The target is bacterial pantothenate synthetase.

Target sequence: MEIINKIADMQMLSSKLRKQGKTIACVPTMGYLHSGHISLLKKAKELADVAIVTLFVNPTQFGPSEDYDRYPRDFDRDRELCFKNGCDYLFNPEVEEMYPDGFSSTIKIGVVTEKFEGVHRPGHFDGVATVVAKLFNATLPDFAIFGQKDYQQTLLIKKLVKDLNFPIQIIVASTIREADGLALSSRNIYLSPQERQKAAIIPKSLQKTIEAIKNGEKNRNKLNEILRNSLKQVPDIKIDYAEVVEAETLKEYSEFTSKMQVVILVALYLGRTRLIDNEIVEIP

Starting binder sequence: MKVTEEQKEAAYEKGGQAVDIFQASGGQPMTEQDREIYDTYKNQAFELAKEDPEFLAHLKKTFKE

Predicted structure:
């Protein structure tokens, strides 16, 4: 495994690999790697001849607070995990390499970022779009691997690739779930034992809505009603959003058509804990 | 005085859960609730390492303690 610190060196290496007919998969990370990141690296190795992990803590994704400086970092462990798990190249640029003096560009992706999670996290998606575009131009990959955990982030990246003509296929790894179907999340620790049992209504409500779709329901308002009424079986839940929308654009069609991909999006509070989830389903 | 490799991996996994809260902040300062979650996972990682002073010191350095 080689470590690359400069954009120009990474570009030269990736260009050479592509001229040799090799395919490249990129796994963007902010370091402090764990089993979730390793699963993405393994997927990259399955898809391509060469796996590149990027290890860069992006300061533009942090507010003006000191949280950037406090972000945990363990480069020696991250390097070892990448090496052990078949990473071919580790791209680890300095902040000044990515954002030199006089850097003044920002990429904004509209529409898919303006609803749902985008209302709660102003400026976050601009930072993500900008750094991901820069990482793609440094690593020149055929594939890039992301987790489905933040559905709108995956849409942001897909929209970036589509609108700016990046020749990159975005691969989204499926959400890891507990035995009752609850999406695995670090926030789940806030759930009391009683709240943890009640949280199973989320995957149950997703499945009930999927069943209605598979049984021929195509009306968005009726599907939203099925979803919301199922969630409300737990009276303590405060729904932030619970919606069925077109999967790639988040468009709110009144009727869905056969073969359309839709996403069921949920965000809610159970006690003080905010939980999000989604499922993608094809309209029969 | 030493933790096993399995115990080290368990501690690192707890640390990863803490780091996920930083990533989920979305460029905003952590809320009081998110900081509590972060501290909970961080302290669970330290607890798993408490019988190995060298490993505990390494984790504390990583988490800026």
């Amino acid at each position: 495994m080689e470590i690359i610190n400069k954009i120009a060196d990474m570009q030269m290496l990736s260009s050479k690999l592509r001229k040799q007919g090799k395919t490249i998969a990129c796994v963007p990370t902010m370091g402090y790697l764990h089993s979730g990141h390793i699963s993405l690296l393994k997927k990259a190795k399955e898809l391509a001849d060469v796996a590149i992990v990027t290890l860069f803590v992006n300061p533009t994704q942090f507010g003006p607070s000191e949280d950037y400086d406090r972000y945990p970092r363990d480069f020696d462990r991250d390097r070892e995990l990448c090496f052990k798990n078949g990473c071919d190249y580790l791209f680890n640029p300095e902040v000044e390499e990515m954002y030199p003096d006089g850097f003044s560009s920002t990429i904004k992706i509209g529409v898919v970022t303006e609803k749902f999670e985008g209302v709660h996290r102003p400026g976050h998606f601009d930072g993500v779009a900008t750094v991901v575009a820069k990482l793609f131009n440094a690593t020149l990959p055929d594939f890039a691997i992301f987790g489905q955990k933040d559905y709108q982030q995956t849409l942001l990246i897909k929209k970036l690739v589509k609108d700016l003509n990046f020749p990159i296929q975005i691969i989204v790894a499926s959400t890891i779930r507990e035995a009752d179907g609850l999406a695995l999340s670090s926030r789940n620790i806030y759930l009391s034992p009683q709240e943890r049992q009640k949280a199973a209504i989320i995957p149950k409500s997703l499945q009930k809505t999927i069943e209605a779709i598979k049984n021929g329901e195509k009306n968005r308002n009726k599907l939203n009603e099925i979803l919301r009424n199922s969630l409300k079986q737990v009276p303590d839940i405060k729904i932030d959003y619970a919606e069925v929308v077109e999967a790639e654009t988040l468009k709110e069609y009144s009727e869905f058509t056969s073969k359309m991909q839709v996403v069921i999006l949920v965000a809610l509070y159970l006690g003080r804990t905010r939980l999000i989830d989604n499922e993608i389903v094809e309209i029969p | 005085m030493k933790v096993t490799e399995e115990q080290k991996e368990a501690a690192y996994e707890k640390g990863g859960q803490a780091v996920d809260i930083f990533q989920a902040s979305g460029g905003q300062p952590m809320t009081e609730q998110d900081r509590e979650i972060y501290d909970t996972y961080k302290n669970q990682a330290f607890e798993l390492a408490k019988e190995d002073p060298e490993f505990l010191a390494h984790l504390k350095k990583t988490f800026k303690e």

Nothing here has been measured: structures and outcomes alike are computed predictions.

## Candidate 1: T62E

With T62E in place, the binder is predicted to underperform the starting design, our first reference. Thr62, on the binder's third helix, rests against the target's Tyr32, but with glutamate there the model cannot place the binder with confidence. A likely reason is the cost of taking a carboxylate out of water and setting it beside an aromatic ring, close to the target's Asp74. The reference stands.

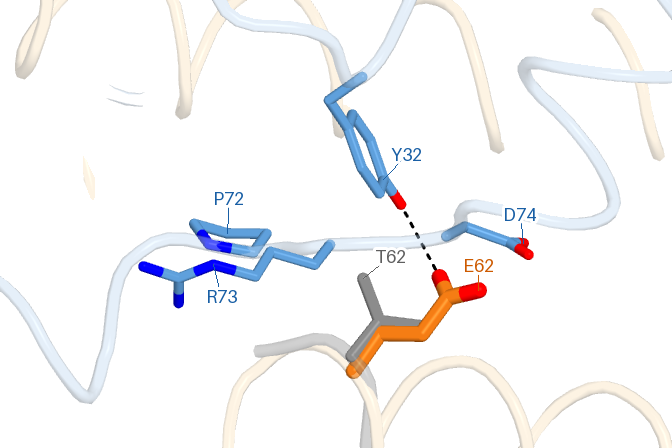
T62E, with the old side chain in gray, the new one in orange, and target residues Tyr32, Pro72, Arg73 and Asp74 in blue. Throughout, dashed lines are the polar contacts of just the one model drawn; the text follows the consensus of the predictions, so the two can differ.

## Candidate 2: E36V/Q44M

For E36V/Q44M, the predicted effect on binding is negligible. Both positions lie on the binder's second helix. Glu36 leans on the target's Tyr190, hydrogen-bonds to it and forms a salt bridge with target Arg272; valine keeps only the contact with the ring. Met44 settles against target Ile189, which Gln44 only grazed.

Elsewhere, binder Asp20 gains packing with target His34, while binder Ile37 leaves target Ile189, and the backbone hydrogen bonds from binder Gly26 and Gln33 disappear. Gains and losses may simply cancel, and neither replacement is kept.

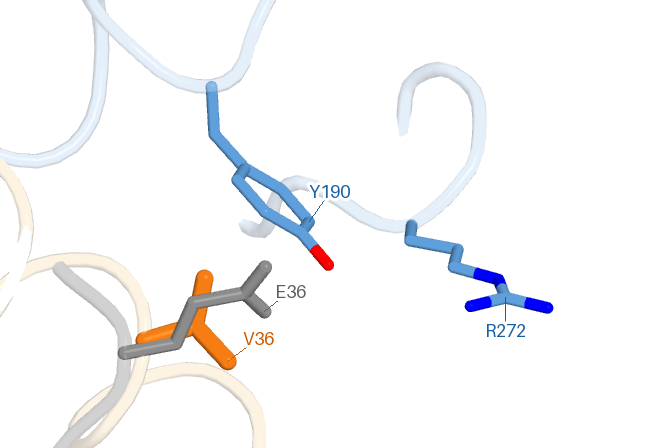
E36V beside the target's Tyr190 and Arg272.

## Candidate 3: E13M/R35H/F63I

Per the model, E13M/R35H/F63I probably impairs recognition of the target severely. In the reference, Glu13 on the binder's first helix hydrogen-bonds to target Ser35, Arg35 on the second sits near the like-charged target Arg70, and Phe63 on the third lies against target Tyr32 and Pro72.

No reliable complex emerges for the variant. Methionine would give up the carboxylate's hydrogen bond, and isoleucine would cover the hydrophobic patch differently from a flat ring, but we cannot apportion the damage. All three replacements are dropped.

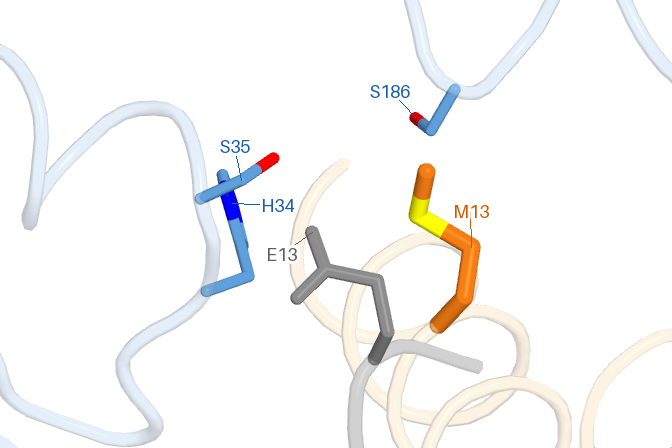
E13M with target residues His34, Ser35 and Ser186.

## Candidate 4: Q17E/T62V

Q17E/T62V, placed in the reference, shifts predicted binding favorably. On the binder's first helix, Glu17 retains the backbone hydrogen bond that glutamine made to target Ser186 and adds one through its side chain. Binder Val62 extends threonine's contact with target Tyr32 to the target's Pro72 and Asp74. Binder Tyr12 also gains a hydrogen bond to that aspartate, though binder Ile37 loses touch with target Ile189.

Valine is nearly threonine's shape, with a methyl for the hydroxyl, so it plausibly suits this largely nonpolar patch. Either replacement could be responsible, and both enter the new reference.

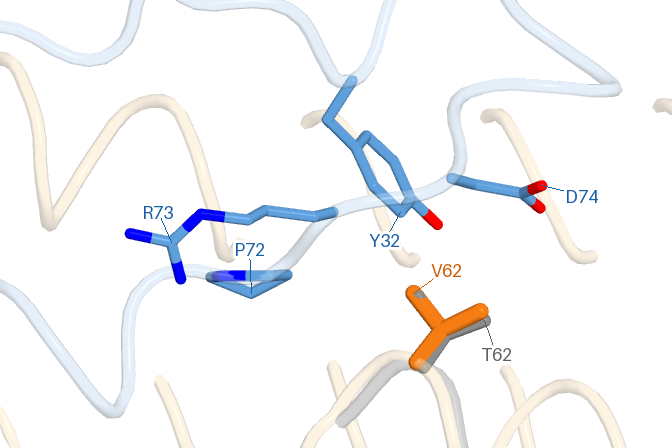
T62V among the target's Tyr32, Pro72, Arg73 and Asp74.

## Candidate 5: Q23A/Q33M

The computed affinity of the Q23A/Q33M variant comes out ahead of the reference. Gln23, on the binder's first helix, lies against target Met30 and Tyr71 and hydrogen-bonds to the tyrosine; alanine scarcely reaches either. On the second helix, binder Met33 gives up glutamine's hydrogen bond to the backbone of target Arg272, but stays against that residue and target Tyr190 and reaches target Thr273 as well.

Hydrogen bonds at an interface must repay the cost of shedding water, so these may have been worth less than the spread of a flexible nonpolar side chain. The two effects are not separated, and the pair is carried forward.

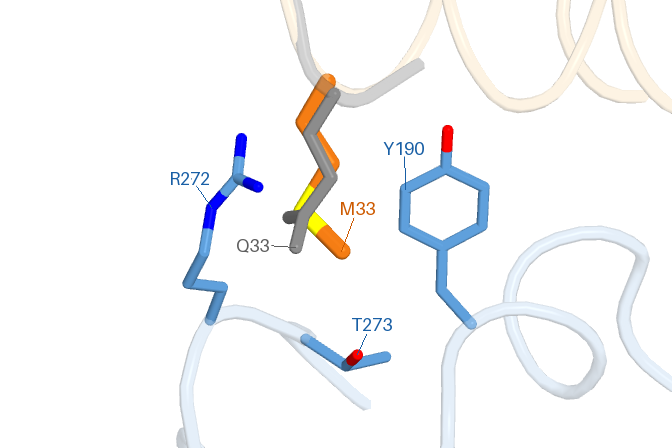
Q33M with the target's Tyr190, Arg272 and Thr273.

## Candidate 6: P29H

The P29H replacement enhances predicted affinity for the target. Pro29, in the loop between the binder's first two helices, contacts target Pro64. Histidine instead lies against target Arg121 and Pro122 and hydrogen-bonds to the latter's backbone.

Neighboring contacts shift too. Binder Gln28 meets target Gly63 and makes a backbone hydrogen bond to target Asp67, and binder Ala23 closes on target Tyr71. Binder Gly26 and Gly27 lose backbone hydrogen bonds to target His124 and Gly63, respectively. The gain belongs to this one replacement, though it could reflect either the imidazole's contacts or release of proline's backbone constraint. His29 joins the reference.

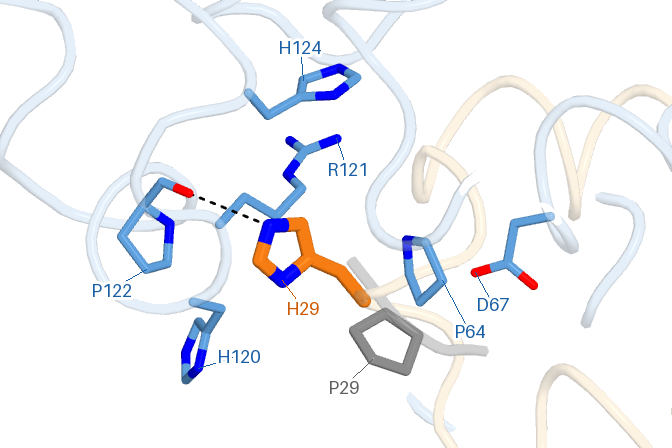
P29H with target residues including Pro64, Arg121, Pro122 and His124.

## Candidate 7: Y38W/F63L

With Y38W/F63L in place, the modelled binder falls far short of the reference. Tyr38, on the binder's second helix, only brushes target Pro72, while binder Phe63 covers that proline and target Tyr32. The variant finds no convincing placement. Tryptophan may crowd this corner, or leucine may fill it poorly. This is the second setback involving Phe63, which suggests that its ring matters, although other replacements accompany it both times. Neither change is retained.

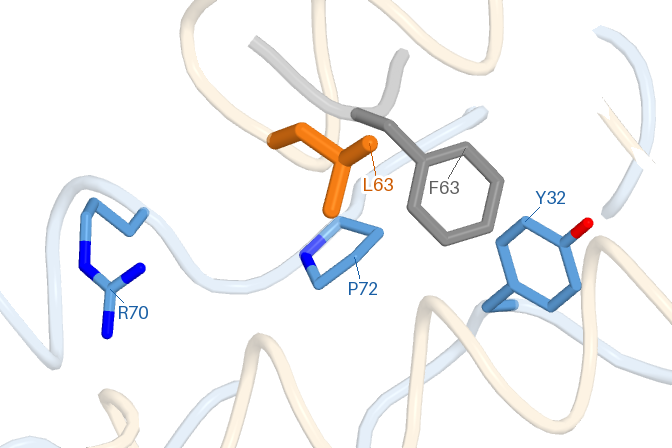
F63L, with the variant laid onto the earlier design's pose, near target Tyr32, Arg70 and Pro72.

## Candidate 8: I37Y

For I37Y, the prediction is strongly unfavorable. Ile37, on the binder's second helix, nestles among the target's Ser186, Arg187 and Tyr190. With tyrosine there, the model no longer settles on a binding arrangement. The simplest inference is steric: a site that fits a compact aliphatic side chain has no room for a long, rigid phenol. The reference keeps isoleucine.

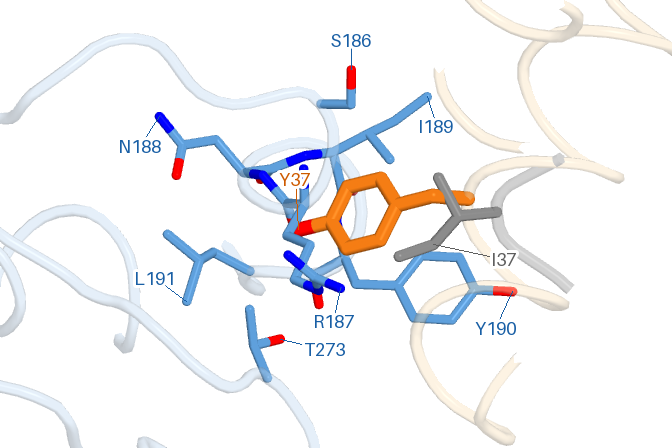
I37Y superimposed on the earlier design's pose, with target residues including Ser186, Arg187, Ile189 and Tyr190.

## Candidate 9: E5D

According to the model, E5D probably leaves recognition of the target intact. Position 5 lies near the start of the binder's first helix, and neither glutamate nor aspartate makes a lasting contact from there, so shortening the side chain while keeping its charge should matter little. A backbone hydrogen bond appears between binder Ala24 and target His124, with no evident link to the replacement. The reference is unchanged.

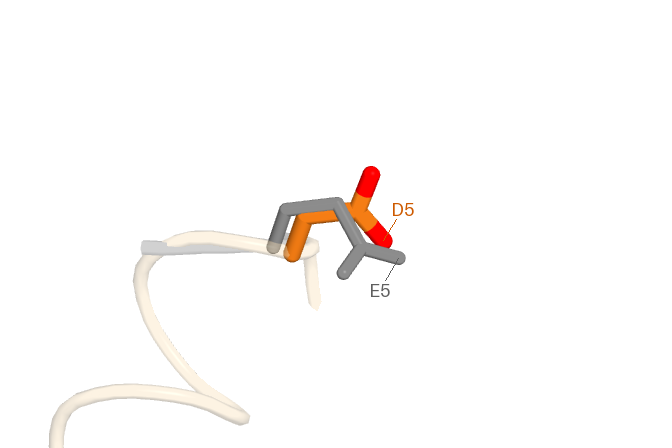
E5D on the binder, with no target residue close enough to be drawn.

## Candidate 10: E5D/F22M

E5D/F22M, introduced into the reference, leaves predicted binding about where it was. Binder Asp5 again has no steady partner. Phe22, on the binder's first helix, spans the target's Phe62, Asp67, Arg70, Tyr71 and Pro72, whereas methionine holds only the tyrosine. Binder Arg35 gains a salt bridge to target Asp67 as binder Gln28 loses its hydrogen bond there, and binder Ala23 withdraws from target Tyr71.

Since E5D alone is neutral, methionine seems an adequate substitute, perhaps because the salt bridge offsets its smaller footprint. This candidate is not adopted.

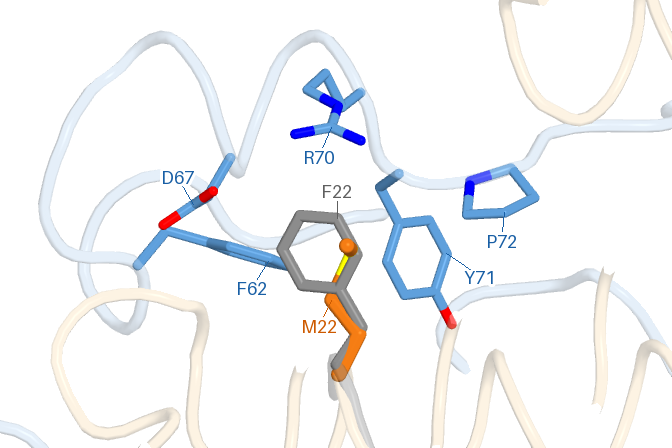
F22M with the target's Phe62, Asp67, Arg70, Tyr71 and Pro72.

## Candidate 11: M33E/V62T

Set against the reference, the expected affinity of M33E/V62T comes out far behind. Binder Met33 lay along target Tyr190, Arg272 and Thr273, and binder Val62 against target Tyr32, Pro72 and Asp74; the variant yields no trustworthy complex. Threonine at 62 was compatible with the starting interface, so suspicion falls more on Glu33, whose charge may be poorly accommodated despite the nearby arginine. That remains an inference, and both replacements are discarded.

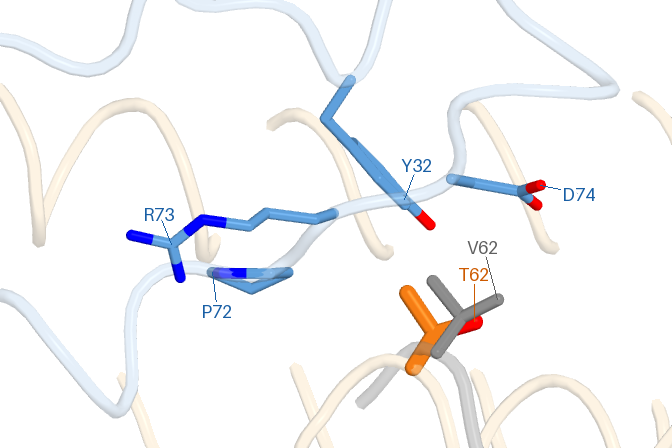
V62T beside target residues Tyr32, Pro72, Arg73 and Asp74.

## Candidate 12: G15Y/F22Q/V62M

The G15Y/F22Q/V62M replacements sharply reduce predicted affinity. Gly15, on the binder's first helix, just skims target Tyr32, which binder Val62 also contacts, so enlarging both could overfill that space. Glutamine at binder position 22 would meanwhile put an amide where phenylalanine met the rings of target Phe62 and Tyr71. The variant's placement is too uncertain to distinguish these explanations, and the reference stays.

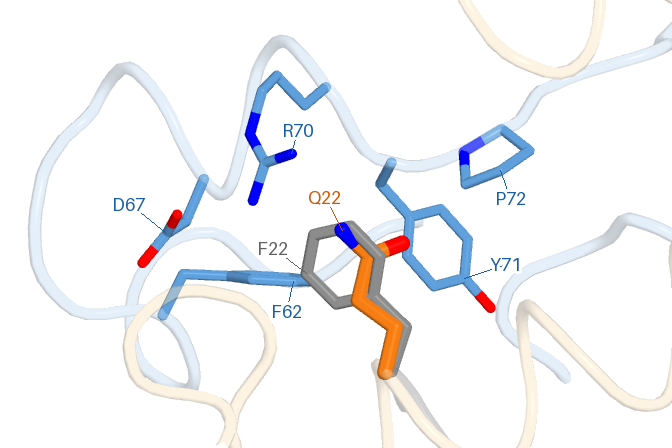
F22Q laid onto the earlier design's pose, with target Phe62, Asp67, Arg70, Tyr71 and Pro72.

## Candidate 13: F22M/S25A/K64N

With F22M/S25A/K64N in place, the binder is predicted to outbind the reference. Binder Met22 keeps target Phe62 and Tyr71 from phenylalanine's broader footprint. Ala25, ending the binder's first helix, lightly brushes target His124, where serine had no stable contact. In the binder's tail, Lys64 lay against target Arg70 and near the like-charged target Arg73; asparagine preserves the Arg70 contact and hydrogen-bonds to that residue's backbone.

As in candidate 10, binder Arg35 pairs with target Asp67 and binder Ala23 leaves target Tyr71. Binder Gln28 trades target Gly63 and Asp67 for target Phe62. Because F22M was neutral earlier, relief of repulsion at position 64 is an attractive explanation, though S25A or the combination may contribute. All three enter the reference.

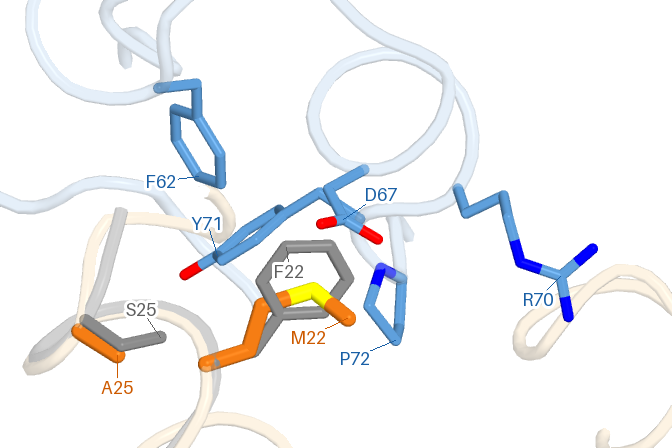
F22M and S25A, shown with the target's Phe62, Asp67, Arg70, Tyr71 and Pro72.

## Candidate 14: A24E/D34E

For A24E/D34E, the computed effect on binding is unfavorable. Glu24, on the binder's first helix, keeps alanine's backbone hydrogen bond to target Arg121 and adds a salt bridge to target Arg187. Glu34, on the second, bridges both arginines, where aspartate reached only Arg187.

However, binder Met22 and Gln28 both lose target Phe62, and binder His29 comes away from target Arg121. The new ion pairs may not repay that lost packing and the cost of bringing carboxylates together. The pair is not kept.

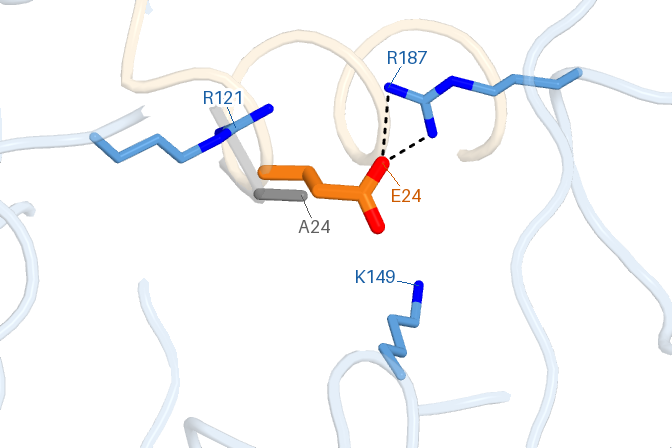
A24E with target residues Arg121, Lys149 and Arg187.

## Candidate 15: G26E/E36L

Per the model, G26E/E36L probably does great harm to recognition of the target. Gly26, in the binder's first loop, passes lightly over target Gln61, Phe62, Gly63 and His124, while binder Glu36 engages target Tyr190 and Arg272. The variant has no well-defined bound position. Leucine would forfeit the salt bridge, but valine did so in candidate 2 without an overall penalty. Glutamate may therefore be the larger problem, in a loop that perhaps needs glycine's small size or flexibility. Neither replacement is adopted.

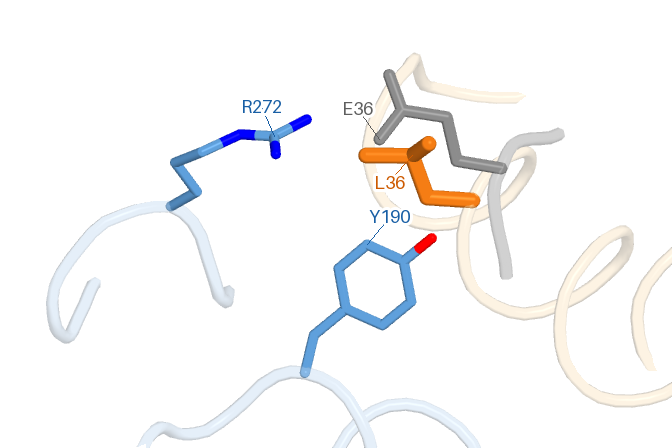
E36L overlaid on the earlier design's pose, beside target Tyr190 and Arg272.

## The resulting design

Candidate 13 is the best overall. It carries Q17E/F22M/Q23A/S25A/P29H/Q33M/T62V/K64N, has a confidently modelled interface and is predicted to bind far better than the start.

Final binder sequence: MKVTEEQKEAAYEKGGEAVDIMAAAGGQHMTEMDREIYDTYKNQAFELAKEDPEFLAHLKKVFNE

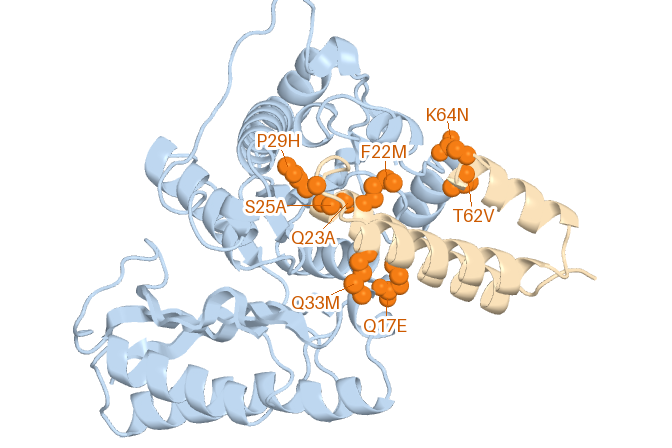
The whole final complex, with the target in pale blue, the binder in pale orange and side chains that differ from the start as orange spheres.

## What the target wants

The predictions favor well-fitted nonpolar side chains on two patches. Around target Tyr32, Tyr71 and Pro72, these are binder Val19, Val62 and Phe63, with phenylalanine or methionine at 22. Around target Ser186 to Tyr190 and Arg272, they are a flexible Met33 and a compact Ile37 on the binder, supported by its Tyr41. In the binder's first loop, histidine at 29, reaching target Arg121 and Pro122, is the one improvement shown in isolation.

The favored design surrounds this packing with polar contacts: binder Glu17 to target Ser186, binder Asp34 to target Arg187, binder Arg35 to target Asp67, and a neutral binder Asn64 beside target Arg70. Binder position 5 accepts either acid, and the Gln23 side chain appears dispensable.

The predictions argue directly against glutamate at binder position 62 and tyrosine at 37. More tentatively, since the evidence comes from combined replacements, they disfavor enlarging the binder's Gly15 or Gly26, putting an acid at 33, removing the ring at 63, and adding salt bridges at the expense of existing packing.